Engineer: The target is a bacterial DUF5050 domain-containing protein, possibly just one domain of it: MRRCILFVMLIGVFLSAQQIEQLAFVSLLNGNEDIFLVNEDGTGLMQLTDDPGNDWQPKWSPDGRQIAFISDRNGNPDIFIMDADGKNVKNLSNSEANDWDPRWTVDGRILFLTDRNRYWELFIVDRDGSHLKPFLQGSIPEQHMCWSPDGTKIAEESDATGNWEIYIGDAERKQMVNITNNPADDIDPCWNESGTKIAFVSDRDGDQEIFVILPDGTGLRQITKNTVDDHTPQWRPKVK

The starting design is a 77-residue minibinder: EEEELSEAAKEVIKAMKKLQKKFEEKAEKTKNKKKLRKLFEKATEEMYKAQQKFKGDDDEQLKEVMSEITNSALEAV

Predicted structure:
Amino acid sequence: MRRCILFVMLIGVFLSAQQIEQLAFVSLLNGNEDIFLVNEDGTGLMQLTDDPGNDWQPKWSPDGRQIAFISDRNGNPDIFIMDADGKNVKNLSNSEANDWDPRWTVDGRILFLTDRNRYWELFIVDRDGSHLKPFLQGSIPEQHMCWSPDGTKIAEESDATGNWEIYIGDAERKQMVNITNNPADDIDPCWNESGTKIAFVSDRDGDQEIFVILPDGTGLRQITKNTVDDHTPQWRPKVK
Amino acid sequence: EEEELSEAAKEVIKAMKKLQKKFEEKAEKTKNKKKLRKLFEKATEEMYKAQQKFKGDDDEQLKEVMSEITNSALEAV
């Protein structure tokens, strides 16, 4: 009986730890924009970058092990990559041009937009920085429309009511439902990998903070609480 | 110079200038650097899509116009 109680407690702790999801986000906690990691319950806050430049637009690799991001630490925006713990930081694009809008392919390469030839072009690079080249075939992966992972719903910000709110609708956007309905501005919706939660940014307490809500508009939780702006939440995919 | 611009190139330039104007109008309404960067991200994606409709040879005059539009938008960010 005592052995069974201890075994059940160990299993319960293990199962609980596997259910905690993480968010990467951008914060001004140190005066400049740096990338942070936090558990979805607001615990485990970890600073991932502390370089003097600004770092923004974190994007998780599909396997949840790395983050691609933009940094201007070298005088212009370049595409960087790092491990999930902030180690092994590498400049992937290292150009005098503006490199923007990083996104991962399904097979773990990075696409980005660049103006190095004096108009915007799509380039692709391996995560080790090799095989940097124009990407002449294929579509830009969809990352701005905030599709649910199964592709059946979209989350969008809209100011149709006079302030920014988060709306959920189907693929045709014919019936969009306001799920935040708040006088503050609510922006930057992001679905988790299972499609069960939406992270977003709200300034309802005076500055921008990270919030999470269920797609039906219930279960609102504030994730970050501080005196600076926190923005651009990105759910970590399950580590593979 | 201008005799080298195809109708397709002229349509791309027109679309790019429309996107630039839309971005600049929105940028004047916000001083939030993070919102400006998000707006710029959307603008660059739309500019890229408009540019993909042009299938002709690269035109130096087209590149000069595109670079001017891009640099002007980047100064707001």

Where do they meet?

Analyst: The binder's second and third helices lie across a site made mostly of loops. There the target presents aromatics (W56, W100, Y119, W120), acids (including E33, D101, E157, D188 and D229) and the basic R103 and R118. Every structure and outcome here is computed, with no experiment behind it.

Engineer: Each variant is compared with its parent, the best design so far. Binder R37 forms a salt bridge with target E33 and rests against W56 and W100. What does R37->K do?

Analyst: It scores level with the parent, so R37 stays. Lysine keeps the same contacts, suggesting that either long, positive side chain fits.

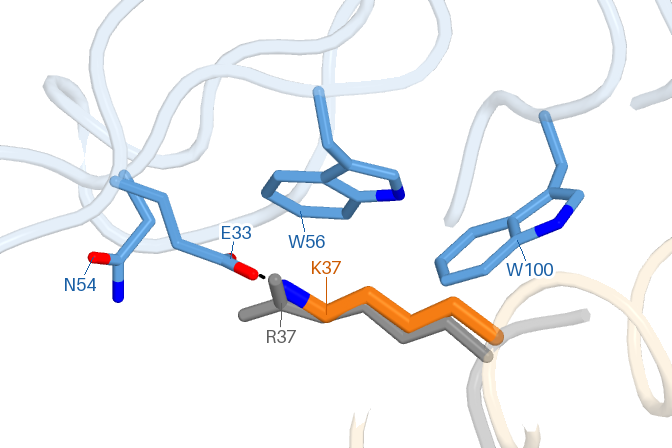
R37->K beside target E33, W56 and W100, with the old side chain gray, the new one orange and target residues blue. The close-ups each come from a single predicted structure, whose polar contacts are dashed; some don't hold up in repeat predictions, and the text doesn't count them.

Engineer: Binder K63, on helix 3, lies against target R118 and Y119, close to the arginine's like charge. What about K63->Y?

Analyst: It is predicted to weaken binding. The variant cannot be placed reliably, so its contacts are unknown. A rigid ring may fit less well than a flexible chain.

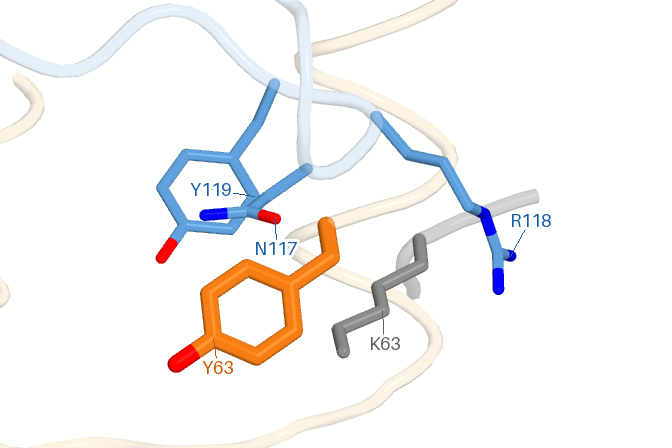
K63->Y with target N117, R118 and Y119.

Engineer: Further along that helix, L74 touches target N98. How does L74->Y fare?

Analyst: It scores below the parent, again without a dependable binding geometry. Tyrosine may be too bulky, but that is a guess.

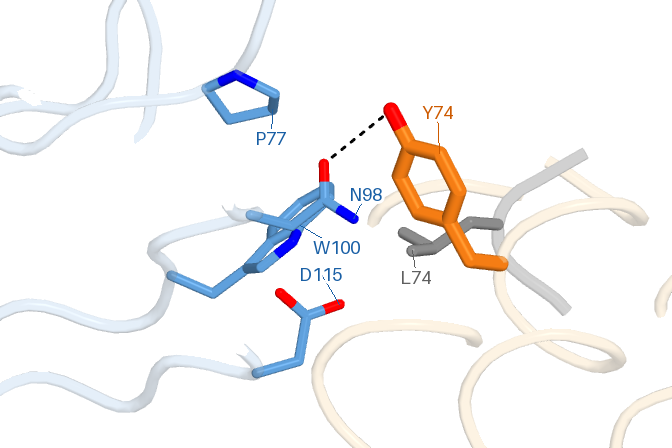
L74->Y near target N98, W100 and D115.

Engineer: Binder Y48, on helix 2, nestles among target L113, W120, E121, L122 and I140. And Y48->F?

Analyst: That is expected to reduce affinity. Only the hydroxyl is removed, so it seems to matter, though the structure is too uncertain to show how.

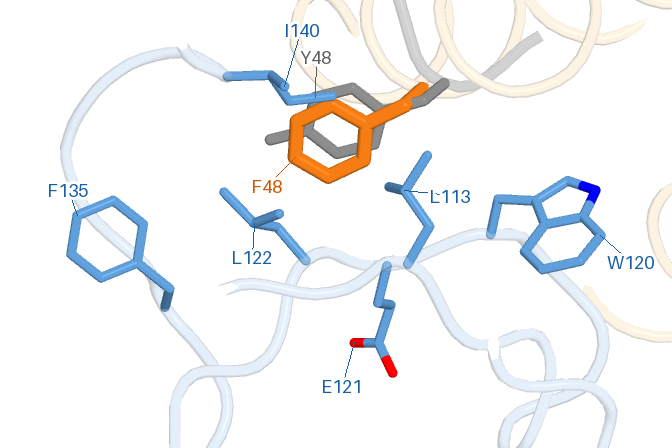
Y48->F among target L113, W120, L122 and I140.

Engineer: Back to K63, beside target R118 and Y119. What happens with K63->D?

Analyst: The variant scores far below the parent, and its placement is unresolved. An acid beside R118 looks attractive on paper, but lysine's long chain, which neither aspartate nor tyrosine reproduces, may matter more than the charge.

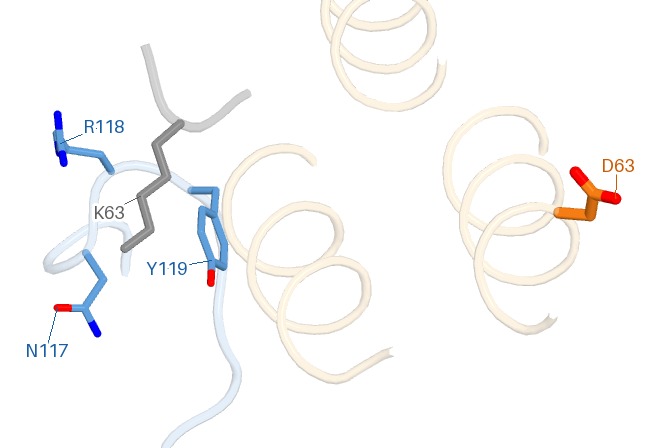
K63->D in an overlay with target N117, R118 and Y119.

Engineer: Binder K34, early in helix 2, makes a salt bridge with target D229 and touches H231. What about K34->H?

Analyst: It is predicted to strengthen binding greatly, and this variant becomes the parent. H34 lies against target D188 and H231 and hydrogen-bonds to both, while binder N32 picks up a hydrogen bond to D229. A compact ring that can donate and accept hydrogen bonds probably suits this polar patch better.

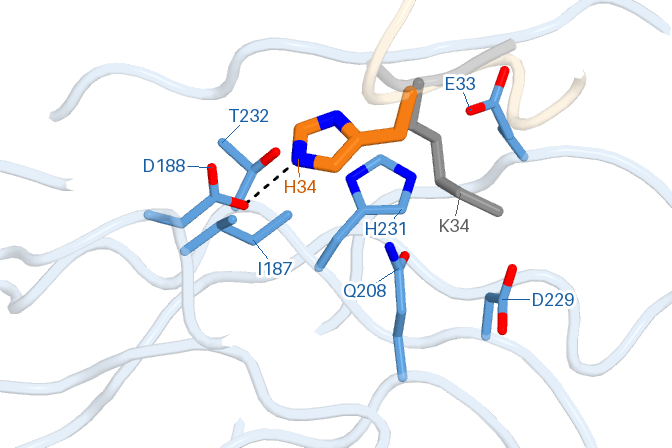
K34->H with target D188, D229 and H231.

Engineer: Binder R37 still pairs with target E33, next to W56 and W100. How about R37->I?

Analyst: Expected affinity falls. Isoleucine keeps the tryptophan contacts but loses the salt bridge. Since lysine was tolerated, the positive charge probably counts.

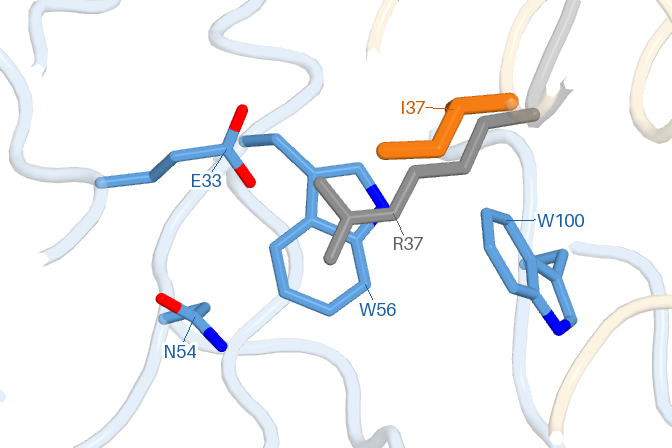
R37->I beside target E33, W56 and W100.

Engineer: What does Y48->K do where the tyrosine meets target L113, W120, E121, L122 and I140?

Analyst: It scores below the parent. Lysine still reaches L113, W120 and I140, but loses E121 and L122. Taken with the phenylalanine result, this suggests that the largely hydrophobic patch prefers ring and hydroxyl together.

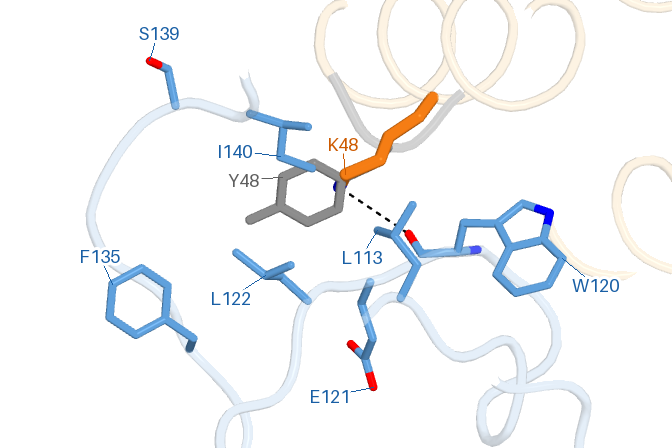
Y48->K among target L113, W120, E121, L122 and I140.

Engineer: Binder F40, in helix 2, touches both W100 and W120 of the target. What follows from F40->R?

Analyst: Predicted binding weakens sharply. Arginine keeps only the W100 contact and the binder shifts, losing the hydrogen bond from its N32 to target D229. The phenyl ring probably anchors the helix against the tryptophans.

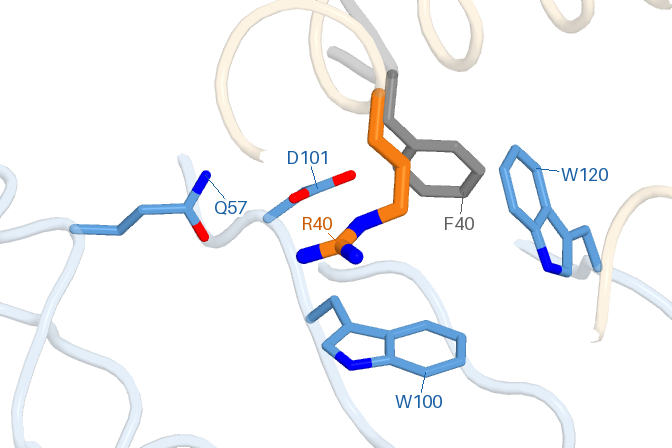
F40->R in an overlay with target W100, D101 and W120.

Engineer: Binder E41 hydrogen-bonds to target Q57 and sits against D101, another acid. And E41->I?

Analyst: There is no appreciable change in predicted binding, so the parent stands. Isoleucine touches Q57, W100 and D101. Relief from charge repulsion may be offset by the lost hydrogen bond.

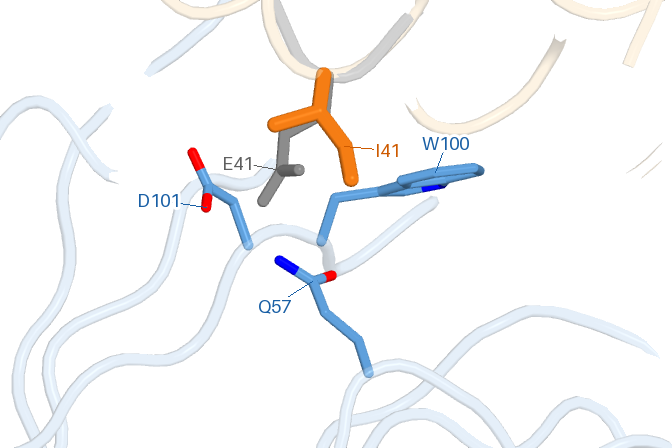
E41->I with target Q57, W100 and D101.

Engineer: On helix 3, T70 touches target W120 and hydrogen-bonds to it. What about T70->V?

Analyst: It ties with the parent and is not kept. Valine, similar in shape, holds the contact without the hydrogen bond, so that bond appears dispensable.

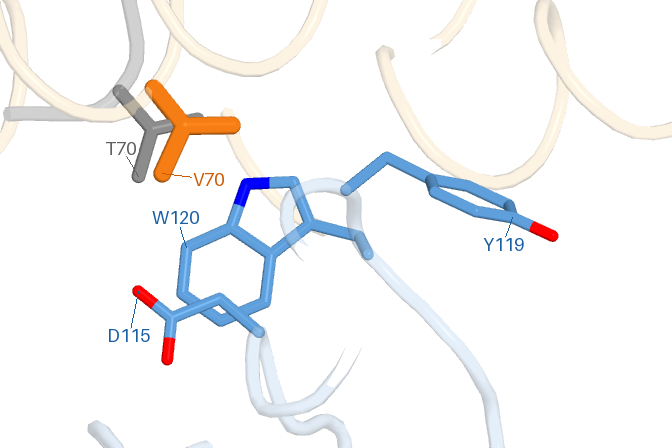
T70->V near target D115, Y119 and W120.

Engineer: Take E41 again, bonded to target Q57 and close to D101. How does E41->T fare?

Analyst: This substitution is expected to enhance affinity and is carried forward. Threonine lies against W100 and D101 and hydrogen-bonds to W100. Isoleucine also removed the charge, without benefit, so the small size or the hydroxyl likely makes the difference. Contacts elsewhere rearrange too, which blurs the explanation.

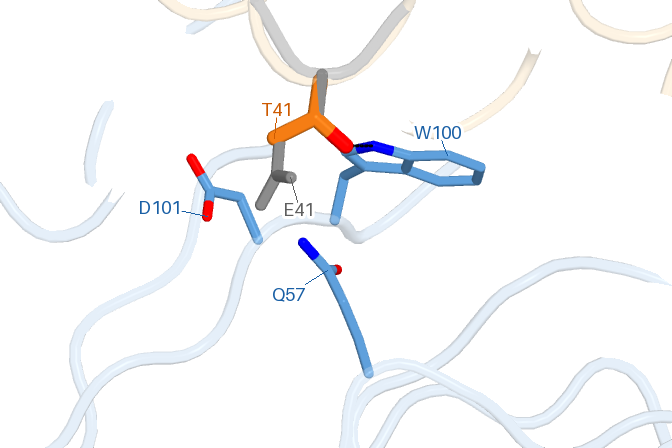
E41->T with target Q57, W100 and D101.

Engineer: Binder E64 only grazes target R118. What does E64->R do?

Analyst: Predicted affinity holds steady, and E64 stays. Arginine is just as peripheral, which probably explains why reversing the charge matters so little.

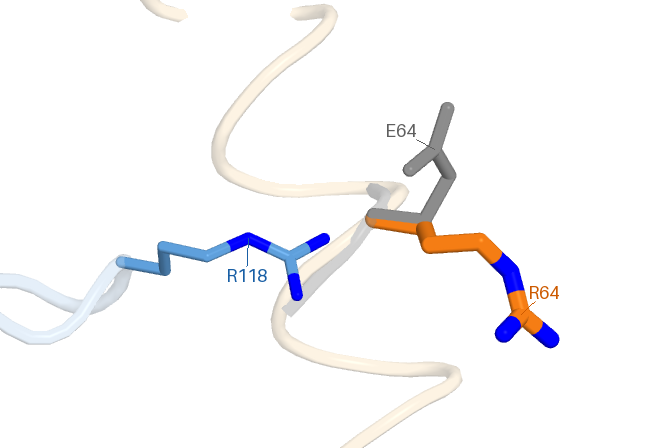
E64->R near target R118.

Engineer: Binder E45 forms a salt bridge with target R103, touches I140 and lies near the acidic D101. And E45->R?

Analyst: It scores about the same as the parent, which is retained. Arginine pairs with D101 and touches Q143, but now faces the like charge of R103. The attraction and repulsion seem simply to trade places.

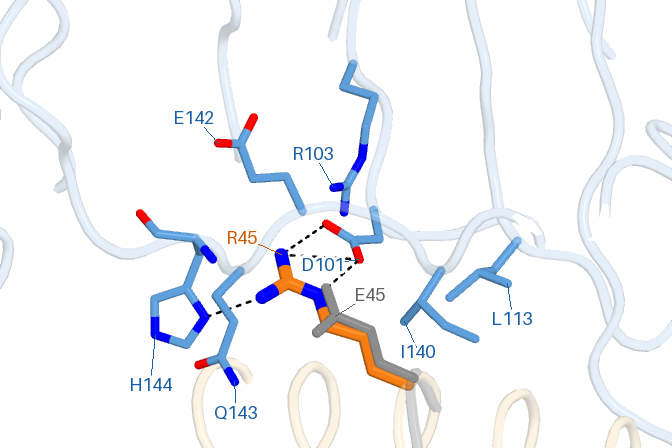
E45->R with target D101, R103, I140 and Q143.

Engineer: Returning to T70 and its hydrogen bond to target W120, what about T70->F?

Analyst: That is predicted to weaken binding. The ring touches W120 without the hydrogen bond, and binder M47 loses its own contact with that tryptophan. Valine did well enough without the bond, so bulk is the likelier cause.

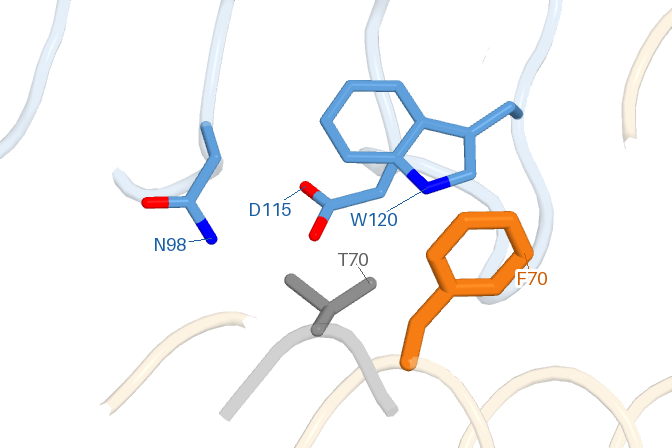
T70->F near target N98, D115 and W120.

Engineer: Binder D58, in the loop between helices 2 and 3, makes only glancing contact with target Y119. What happens with D58->L?

Analyst: It scores above the parent and is kept. Leucine settles against Y119, and a hydrophobic chain plausibly suits that ring better than a carboxylate. Other changes may contribute: binder K49 gains a salt bridge with target E142 and binder Q51 bonds to the W120 backbone, while binder D59 and L62 lose contact with Y119.

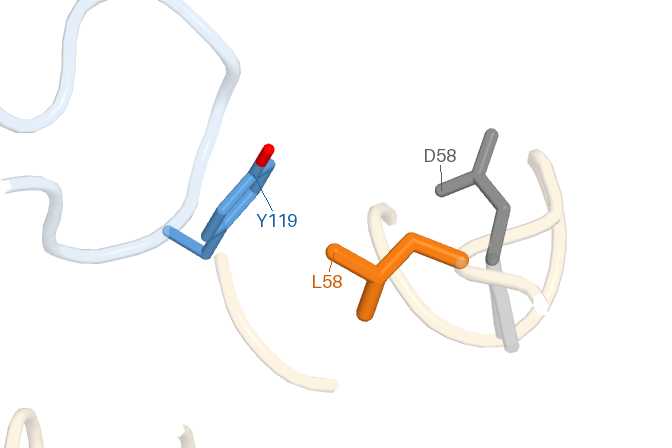
D58->L beside target Y119.

Engineer: Which design comes out best overall?

Analyst: The one carrying K34->H + E41->T + D58->L, which scores far above the start and has a confidently predicted interface: EEEELSEAAKEVIKAMKKLQKKFEEKAEKTKNKHKLRKLFTKATEEMYKAQQKFKGDLDEQLKEVMSEITNSALEAV

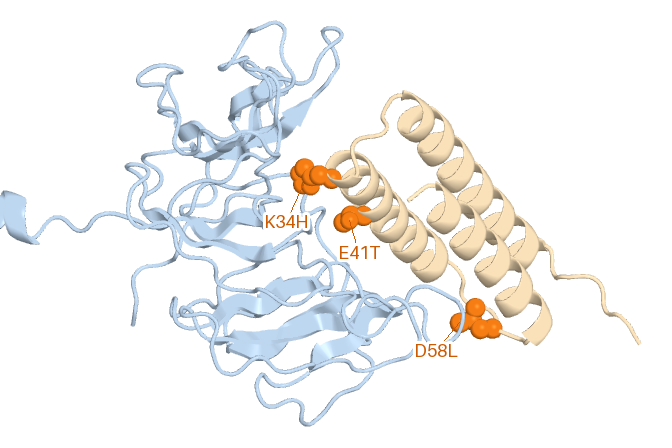
The final complex, with the target pale blue, the binder pale orange and side chains that differ from the start as orange spheres.

Engineer: So what does this target want from a binder?

Analyst: The predictions favor close cover of its aromatics. That means phenylalanine at binder position 40 against target W100 and W120, tyrosine at 48 beside L113, W120 and I140, and leucine at 58 against Y119. Among the polar contacts, they favor histidine at 34 for target D188 and H231, arginine or lysine at 37 for E33, and threonine at 41 for W100. Position 70 does best small, as threonine or valine, while K63 and L74 are best left alone among the options tried. Binder positions 45 and 64 tolerate either charge.

The predictions disfavor arginine at 40, phenylalanine or lysine at 48, loss of the positive charge at 37, and aromatic rings at 63, 70 or 74. They also caution against designing by charge alone, since aspartate at 63, right beside target R118, is expected to reduce affinity severely.